The target is an RloB domain-containing protein from Eubacteriales.

Target sequence: MCAKKLKTNKNYYFSVEGDTEGWYLDYLQKLINNCSKATCTVKLKHKKLMPTRYAKTLANITEEEVYHLCDYESDSEDDVKKFHKILDDMKEVSKINNSLKYKLGYSNFTFELWIILHKKDLKGPLTDKKQYLKYINEIFDEDFKSLDEYKEEKNFKRVVEQITLEDIINAIKRAEKIRDHNKEYNKQIKYGKYIYYKENPDLEINESIEKILNDCEIL

Starting binder sequence: DFRRMRVEYLLFRLERLRSRIRRRRRRGESSEDDKDNAKRQLPYYESRLKNIEREINNGKFSPEEKPELKKLADEIRKEIEKVKKIL

The predicted pose of the binder on its target:
């Protein structure tokens, strides 16, 4: 009997810094919603807005988690100050809607780390943008001349369409191993209620993605 | 295939959960937050194990995969018990 099974829909909320994060989330949404094993459908809502600005658009939403995807770019004083300003903005969300839990999803030192982890395990720091480009070209069989070229919509979407749910599971594992290494050997930095590591590599974007996959019983 | 990866991931997740609690103890740090997280997640993991065992018995996996998957399910069951012991 071919009965149409209705799935519960679940909404997830992201504030992001760039277009590539949004396109990745759009693709992840497609993968999940086309997965027959998923017990739910998802809507991965995202906006290129600072946390307080996004929170204002969510004033009627109660008891939800929202993730901010951002980069920890370097240990330079200016970059750390910029990162802390983002964390301060996330803290201020409680004044707009105190039922929102605003969570950090940073990548040290760029979102491209997460993309590379889908296909490649990292053995050490990646401190040079040229190395990111080299790995992206190697892994995805491309010949981009710059990260700017790679980030063009057509190019980026061609890259992420090569990513499978299996690749995402592997990326989550690799990200957790990276975080476990930092917990073992490096000092955790606390800034308000947020924690992070200044060492490269490190990332948290995987936690939101793992939660989504768990909620839909894919994991 | 993807179904096998889901089973392996469940074991991986449980091993990481236990490792985090033990690592904090070795370092003289509080592990209460990790224990609370484990208490919330264990019913979910037990339910997932039951579903996996059902899928193995219902022939969702090939006959050639069945022995290794039963071994993985037994490992998951054992790891769940190890996590319970440190709570």
């Amino acid at each position: 009997m071919c009965a149409k099974k209705l799935k519960t829909n679940k909404n997830y909320y992201f504030s992001v810094e760039g277009d590539t994060e949004g396109w990745y989330l759009d693709y992840l949404q497609k993968l999940i919603n086309n997965c027959s094993k998923a017990t739910c459908t998802v809507k991965l809502k995202h906006k290129k807005l600072m946390p307080t600005r996004y929170a204002k658009t969510l004033a009627n939403i109660t008891e939800e988690e929202v993730y901010h995807l951002c980069d920890y770019e370097s240990d330079s004083e200016d970059d750390v100050k910029k990162f802390h300003k983002i964390l301060d903005d996330m803290k201020e969300v409680s004044k707009i809607n105190n039922s929102l839990k605003y969570k950090l999803g940073y990548s040290n030192f760029t979102f491209e780390l997460w993309i590379i982890l889908h296909k490649k395990d990292l053995k050490g720091p990646l401190t040079d943008k040229k190395q990111y480009l080299k790995y992206i070209n190697e892994i995805f069989d491309e010949d981009f001349k710059s990260l700017d070229e790679y980030k063009e919509e057509k190019n980026f979407k061609r890259v992420v369409e090569q990513i499978t749910l299996e690749d995402i599971i592997n990326a989550i594992k690799r990200a957790e191993k990276i975080r476990d290494h930092n917990k073992e050997y490096n000092k955790q930095i606390k800034y308000g209620k947020y924690i992070y590591y200044k060492e490269n590599p490190d990332l948290e974007i995987n936690e939101s993605i793992e939660k989504i996959l768990n909620d839909c019983e894919i994991l | 295939d993807f179904r096998r990866m889901r089973v392996e991931y469940l074991l991986f997740r449980l091993e990481r959960l236990r490792s985090r609690i033990r690592r904090r103890r070795r370092r003289g740090e509080s592990s209460e937050d990790d224990k609370d997280n484990a208490k919330r997640q264990l019913p979910y993991y037990e339910s997932r194990l039951k579903n996996i065992e059902r899928e193995i018995n219902n022939g969702k996996f090939s006959p050639e995969e069945k022995p290794e998957l039963k071994k993985l399910a037994d490992e998951i069951r054992k790891e769940i018990e190890k996590v319970k012991k440190i709570l």

All structures and binding outcomes described here come from computation, not measurement.

Problem: What happens when Tyr9Phe removes a hydroxyl from the binder's first helix?

Solution: Predicted affinity increases greatly, and this variant becomes the running best. Tyr9 lies against the target's Ile169, Ile172, Lys173, Glu210 and Leu219 and hydrogen-bonds to Glu210. Phe9 gives up that bond but keeps the same neighbours. In such largely nonpolar surroundings, burying the hydroxyl probably costs more than its bond repays.

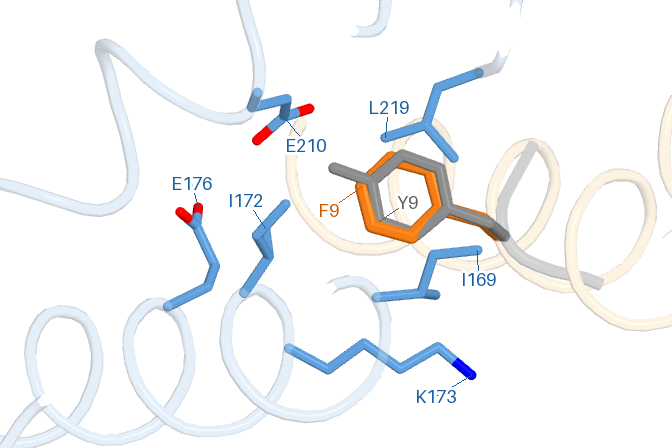
Tyr9Phe beside the target's Ile169, Ile172, Lys173, Glu210 and Leu219, with the old side chain gray, the new one orange and target residues blue. Dashes in these pictures mark polar contacts in a single prediction; only those that persist from model to model count as bonds in the text.

Problem: How does the running best respond to Arg16Met, further along the same helix?

Solution: The variant comes out behind in the prediction. Arg16 rests against the target's Asp180 and forms a salt bridge with it. Methionine still touches Asp180 but has no charge to offer, which suggests that contact alone is not enough at this acidic spot.

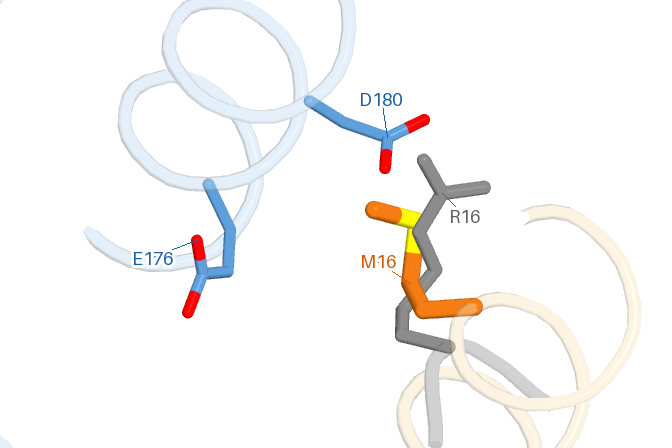
Arg16Met with the target's Glu176 and Asp180.

Problem: What does Tyr44Ile do in the binder's second helix?

Solution: This swap is predicted to weaken binding. Tyr44 touches the target's Asn214 and hydrogen-bonds to the backbone of Asn214 and Leu219, whereas Ile44 makes no lasting contact with the target. Isoleucine is shorter and has no polar tip, so it probably cannot bridge the gap.

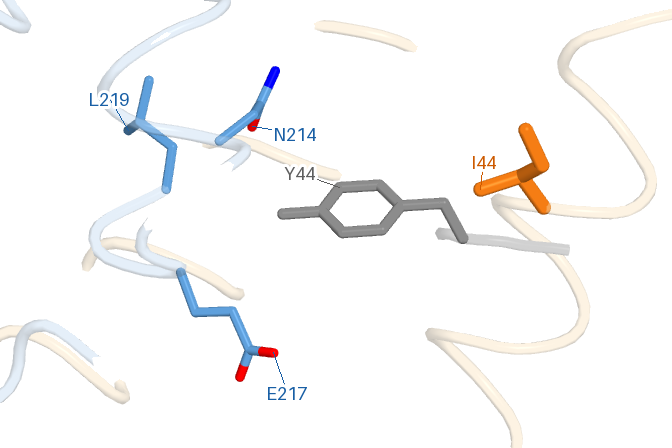
Arg6's neighbouring helix carries Tyr44Ile, shown with the target's Asn214, Glu217 and Leu219.

Problem: Near the start of the binder's first helix, what is the effect of Arg6Tyr?

Solution: Predicted binding is sharply reduced. Arg6 lies against the target's Lys37 and Ile218 and hydrogen-bonds to the backbone of Glu217 and Ile218, despite sharing a charge with Lys37. The tyrosine variant cannot be placed reliably on the target, so its contacts are unknown. A rigid ring may fit poorly where a flexible chain sat.

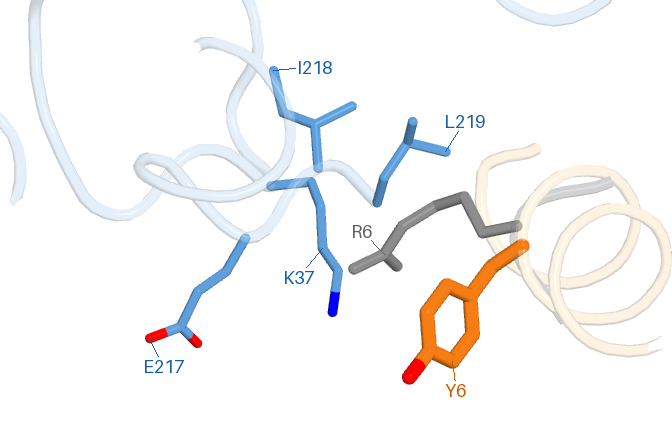
Arg6Tyr with the target's Lys37, Glu217, Ile218 and Leu219.

Problem: And what follows from reversing the charge there with Arg6Glu?

Solution: The variant falls far behind the running best in the prediction. An acid might seem a natural partner for the target's Lys37, but Glu6 only grazes it and cannot donate arginine's hydrogen bonds to the target backbone. The binder's Phe2 also loses the target's Glu166, Ile169 and Ile218, so the whole end of the helix seems to sit differently.

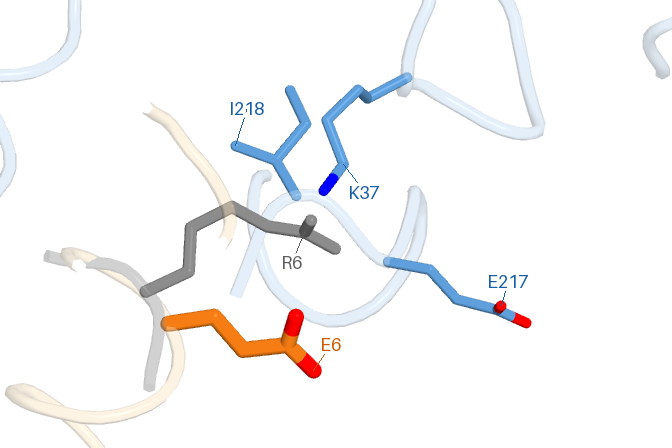
Arg6Glu with the target's Lys37, Glu217 and Ile218.

Problem: How does Phe12Met, in the middle of the binder's first helix, fare?

Solution: Predicted affinity decreases steeply. Phe12 lies across the target's Lys173, Glu176 and Lys177, charged residues whose carbon stems can support a flat ring. With methionine, no dependable bound arrangement emerges. A thin, flexible side chain may cover that surface too poorly.

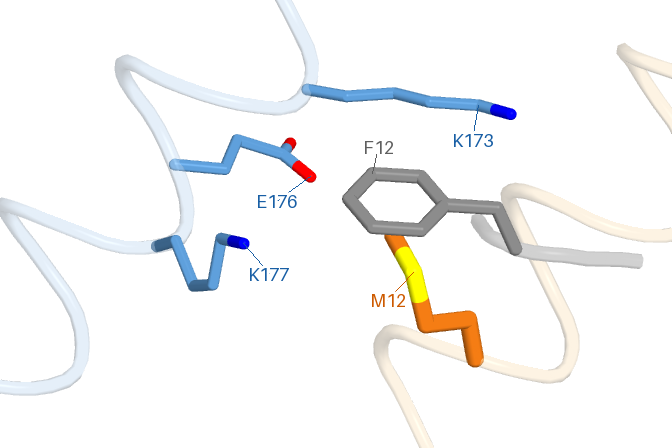
Phe12Met with the target's Lys173, Glu176 and Lys177.

Problem: What does enlarging the ring at the tip of that helix with Phe2Trp do?

Solution: Predicted binding is reduced. Phe2 nestles among the target's Leu165, Glu166, Ile169 and Ile218, but Trp2 leaves them and touches the target's Lys37 instead. The larger ring apparently does not fit this mostly hydrophobic patch.

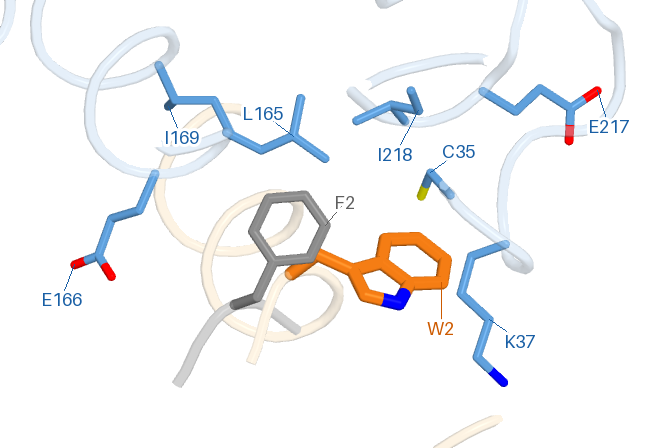
Phe2Trp with the target's Lys37, Leu165, Glu166, Ile169 and Ile218.

Problem: What comes of trimming the binder's position 9 with Phe9Ala?

Solution: The swap is predicted to weaken binding greatly. Phe9 fills the space among the target's Ile169, Ile172, Lys173, Glu210 and Leu219, and the alanine variant has no trustworthy placement at all. Together with the tyrosine comparison, this suggests that the site needs the bulk of the ring and is better off without the hydroxyl.

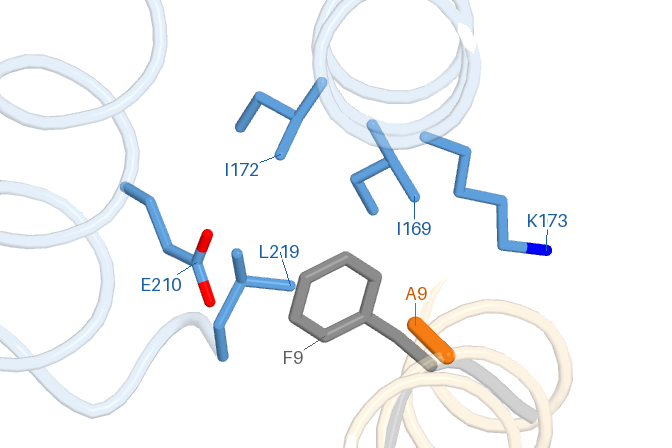
Phe9Ala, laid onto the earlier design's pose, with the target's Ile169, Ile172, Lys173, Glu210 and Leu219.

Problem: How does Arg6Pro in the binder's first helix compare with the running best?

Solution: It comes out behind in the prediction. Pro6 touches the target's Lys37 but loses arginine's contact with Ile218 and its hydrogen bonds to the target backbone. Proline can also strain a helix. The contacts do not explain why it costs less than glutamate or tyrosine.

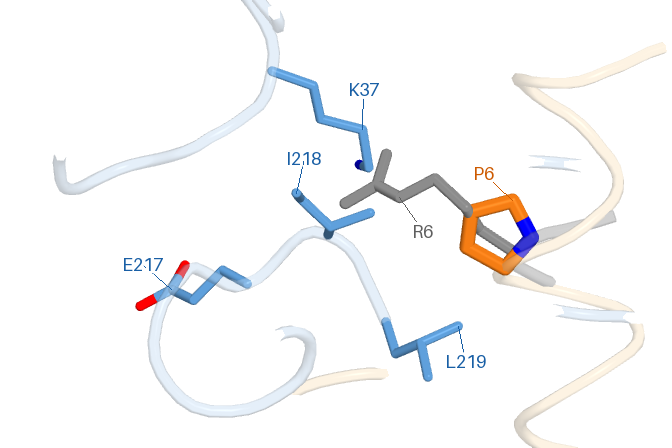
Arg6Pro with the target's Lys37, Glu217, Ile218 and Leu219.

Problem: What happens when Arg13Leu puts a hydrophobic side chain midway along that helix?

Solution: Predicted affinity decreases by a wide margin. Arg13 forms salt bridges with the target's Glu176 and Glu210, while Leu13 merely brushes Glu210. Leaving these acids without a positive partner is the likely cost.

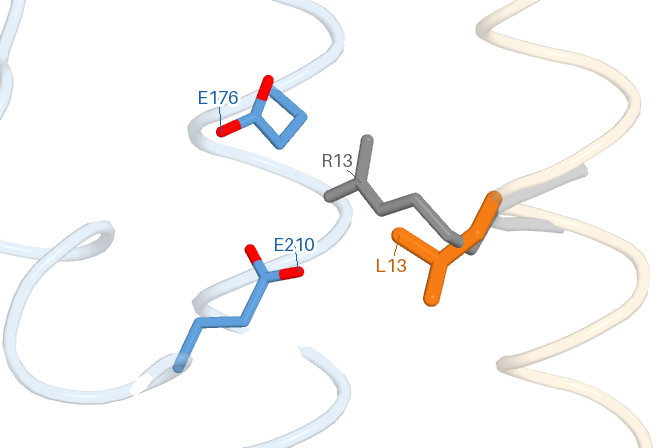
Arg13Leu with the target's Glu176 and Glu210.

Problem: What is the result of exchanging one basic residue for another with Arg20Lys, late in the binder's first helix?

Solution: Predicted binding is much reduced. Arg20 forms salt bridges with the target's Glu176 and Asp180, although the target's positive Lys183 is close. Lys20 loses the bridges and keeps that unfavourable neighbour. Arginine's longer reach and broad charged head appear to be needed here.

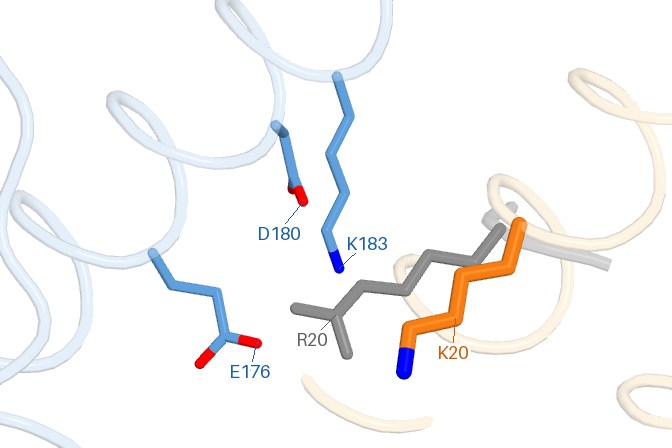
Arg20Lys with the target's Glu176, Asp180 and Lys183.

Problem: How does the binder's position 12 respond to Phe12Trp?

Solution: Predicted binding is essentially unchanged, and the running best keeps Phe12. Tryptophan holds on to the target's Lys173 and Glu176 but no longer touches Lys177. Given the methionine result, this surface seems to want an aromatic ring, with little preference between these sizes.

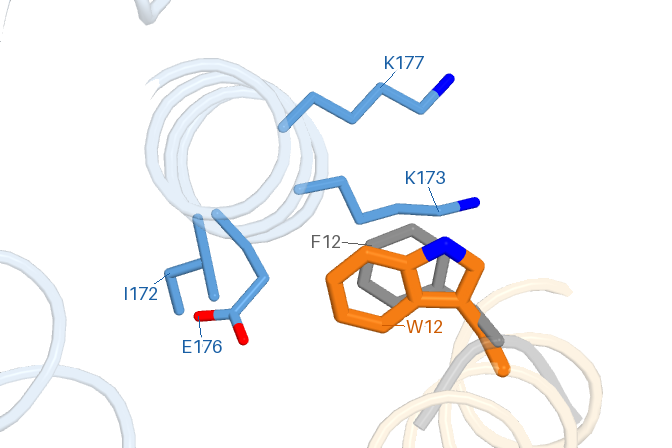
Phe12Trp with the target's Ile172, Lys173, Glu176 and Lys177.

Problem: What does a charge at the tip of the binder's first helix, through Phe2Arg, do?

Solution: This variant is far behind in the prediction. Arg2 keeps the target's Leu165 and picks up Cys35, but loses phenylalanine's contacts with Glu166, Ile169 and Ile218. It forms no salt bridge with Glu166 in return. Like tryptophan, it seems to match this patch less well than a compact nonpolar ring.

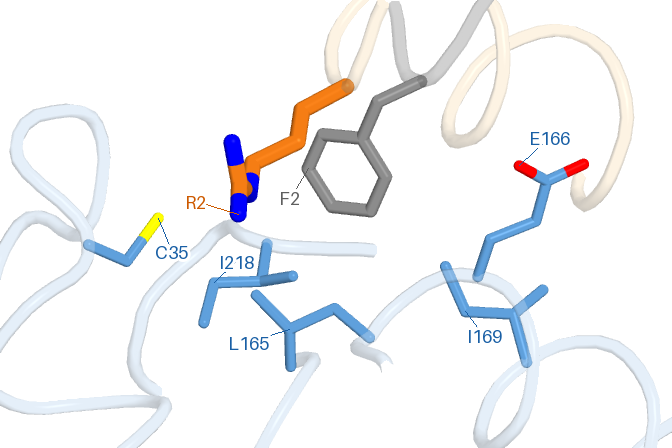
Phe2Arg with the target's Cys35, Leu165, Glu166, Ile169 and Ile218.

Problem: What is the effect of Arg16Glu on the binder's first helix?

Solution: Predicted affinity decreases heavily. The salt bridge to the target's Asp180 disappears, and Glu16 touches the target's Glu176, placing its negative charge near both acids. The order at this position, positive ahead of neutral ahead of negative, points to charge as the deciding property.

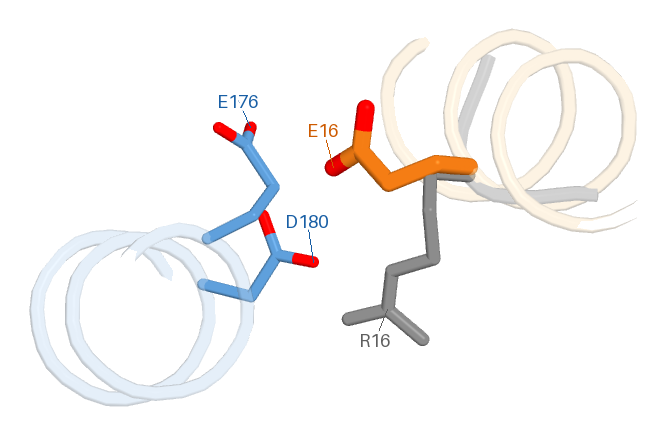
Arg16Glu with the target's Glu176 and Asp180.

Problem: How does a branched hydrophobic residue fare in the binder swap Arg6Leu?

Solution: The swap is predicted to weaken binding. Leu6 retains contact with the target's Lys37 and Ile218 and removes the like-charge pairing, but it cannot hydrogen-bond to the backbone of Glu217 and Ile218. Arginine's combination of a long stem and a polar tip appears to suit this site better than any replacement tried.

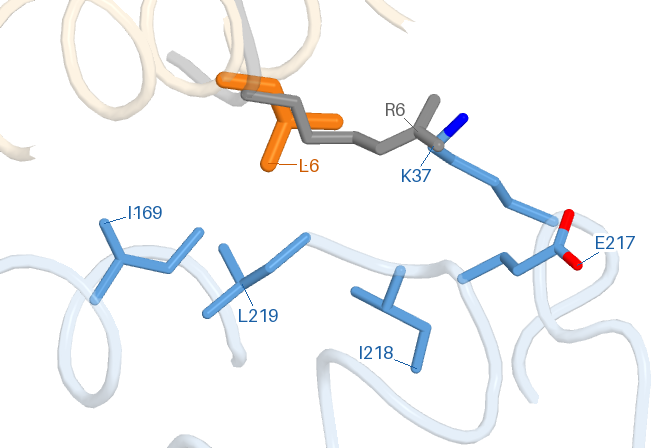
Arg6Leu with the target's Lys37, Ile169, Glu217, Ile218 and Leu219.

Problem: What happens with Arg13Lys in the middle of the binder's first helix?

Solution: Predicted binding is improved, and this variant becomes the running best, with Phe9 retained. Lys13 preserves the salt bridges to the target's Glu176 and Glu210 and also lies against Glu176, as the binder's Arg16 and Arg20 now do. The slimmer side chain may let this cluster settle more closely. Meanwhile, the binder's Arg6 trades the target's Lys37 for Leu219 and loses its hydrogen bonds to the target backbone, so those bonds are evidently not indispensable.

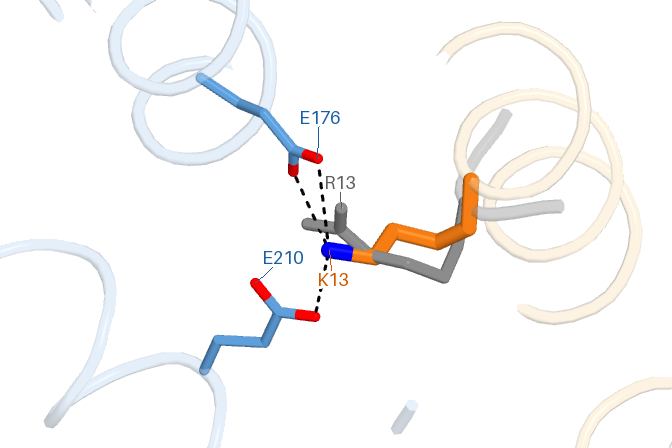
Arg13Lys with the target's Glu176 and Glu210.

Problem: What does Ser19Arg, late in the binder's first helix, do to the new running best?

Solution: Predicted affinity stays about level, so the swap is not carried forward. Ser19 has no stable contact with the target, while Arg19 forms a salt bridge with the target's Glu184. However, the binder's Arg26 loses its hydrogen bonds to the backbone of the target's Lys183 and Glu184. Gains and losses at this edge of the interface may simply cancel.

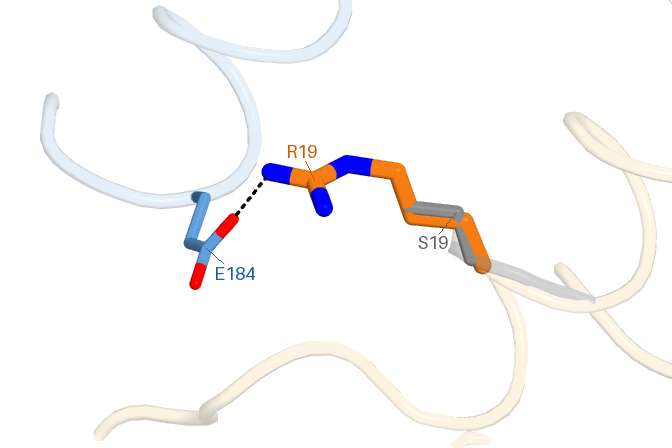
Ser19Arg with the target's Glu184.

The best design overall carries Tyr9Phe and Arg13Lys. It comes out far ahead of the starting binder in the prediction, and its interface is modelled with confidence.

Final binder sequence: DFRRMRVEFLLFKLERLRSRIRRRRRRGESSEDDKDNAKRQLPYYESRLKNIEREINNGKFSPEEKPELKKLADEIRKEIEKVKKIL

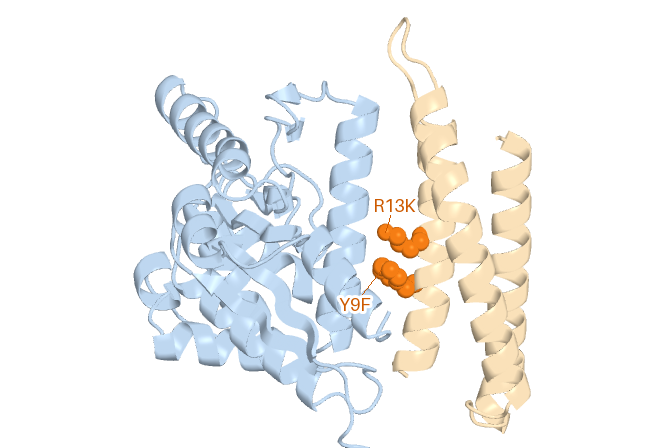
The whole final complex, with the target pale blue, the binder pale orange and the side chains that differ from the start as orange spheres.

The predictions favor a binder whose first helix presents aromatic rings followed by positive charges. Binder position 9 does best with phenylalanine, set among the target's Ile169, Ile172 and Leu219. Position 2 also prefers phenylalanine, near the target's Leu165 and Glu166, and position 12 accepts phenylalanine or tryptophan over the target's Lys173 and Glu176.

The target's acidic Glu176, Asp180 and Glu210 call for basic partners, and the choice depends on the site: lysine at binder position 13, and arginine at 16 and 20. Arginine is also favored at binder position 6, beside the target's Ile218, and tyrosine at 44, where it reaches the target's Asn214.

The predictions argue against giving up the rings at binder positions 2, 9 and 12, enlarging the ring at 2 or adding a hydroxyl at 9. They also disfavor neutral or acidic side chains facing the acidic patch, lysine at 20, isoleucine at 44, and tyrosine, glutamate, proline or leucine at 6. An extra salt bridge at the edge, as at binder position 19, brings no predicted gain.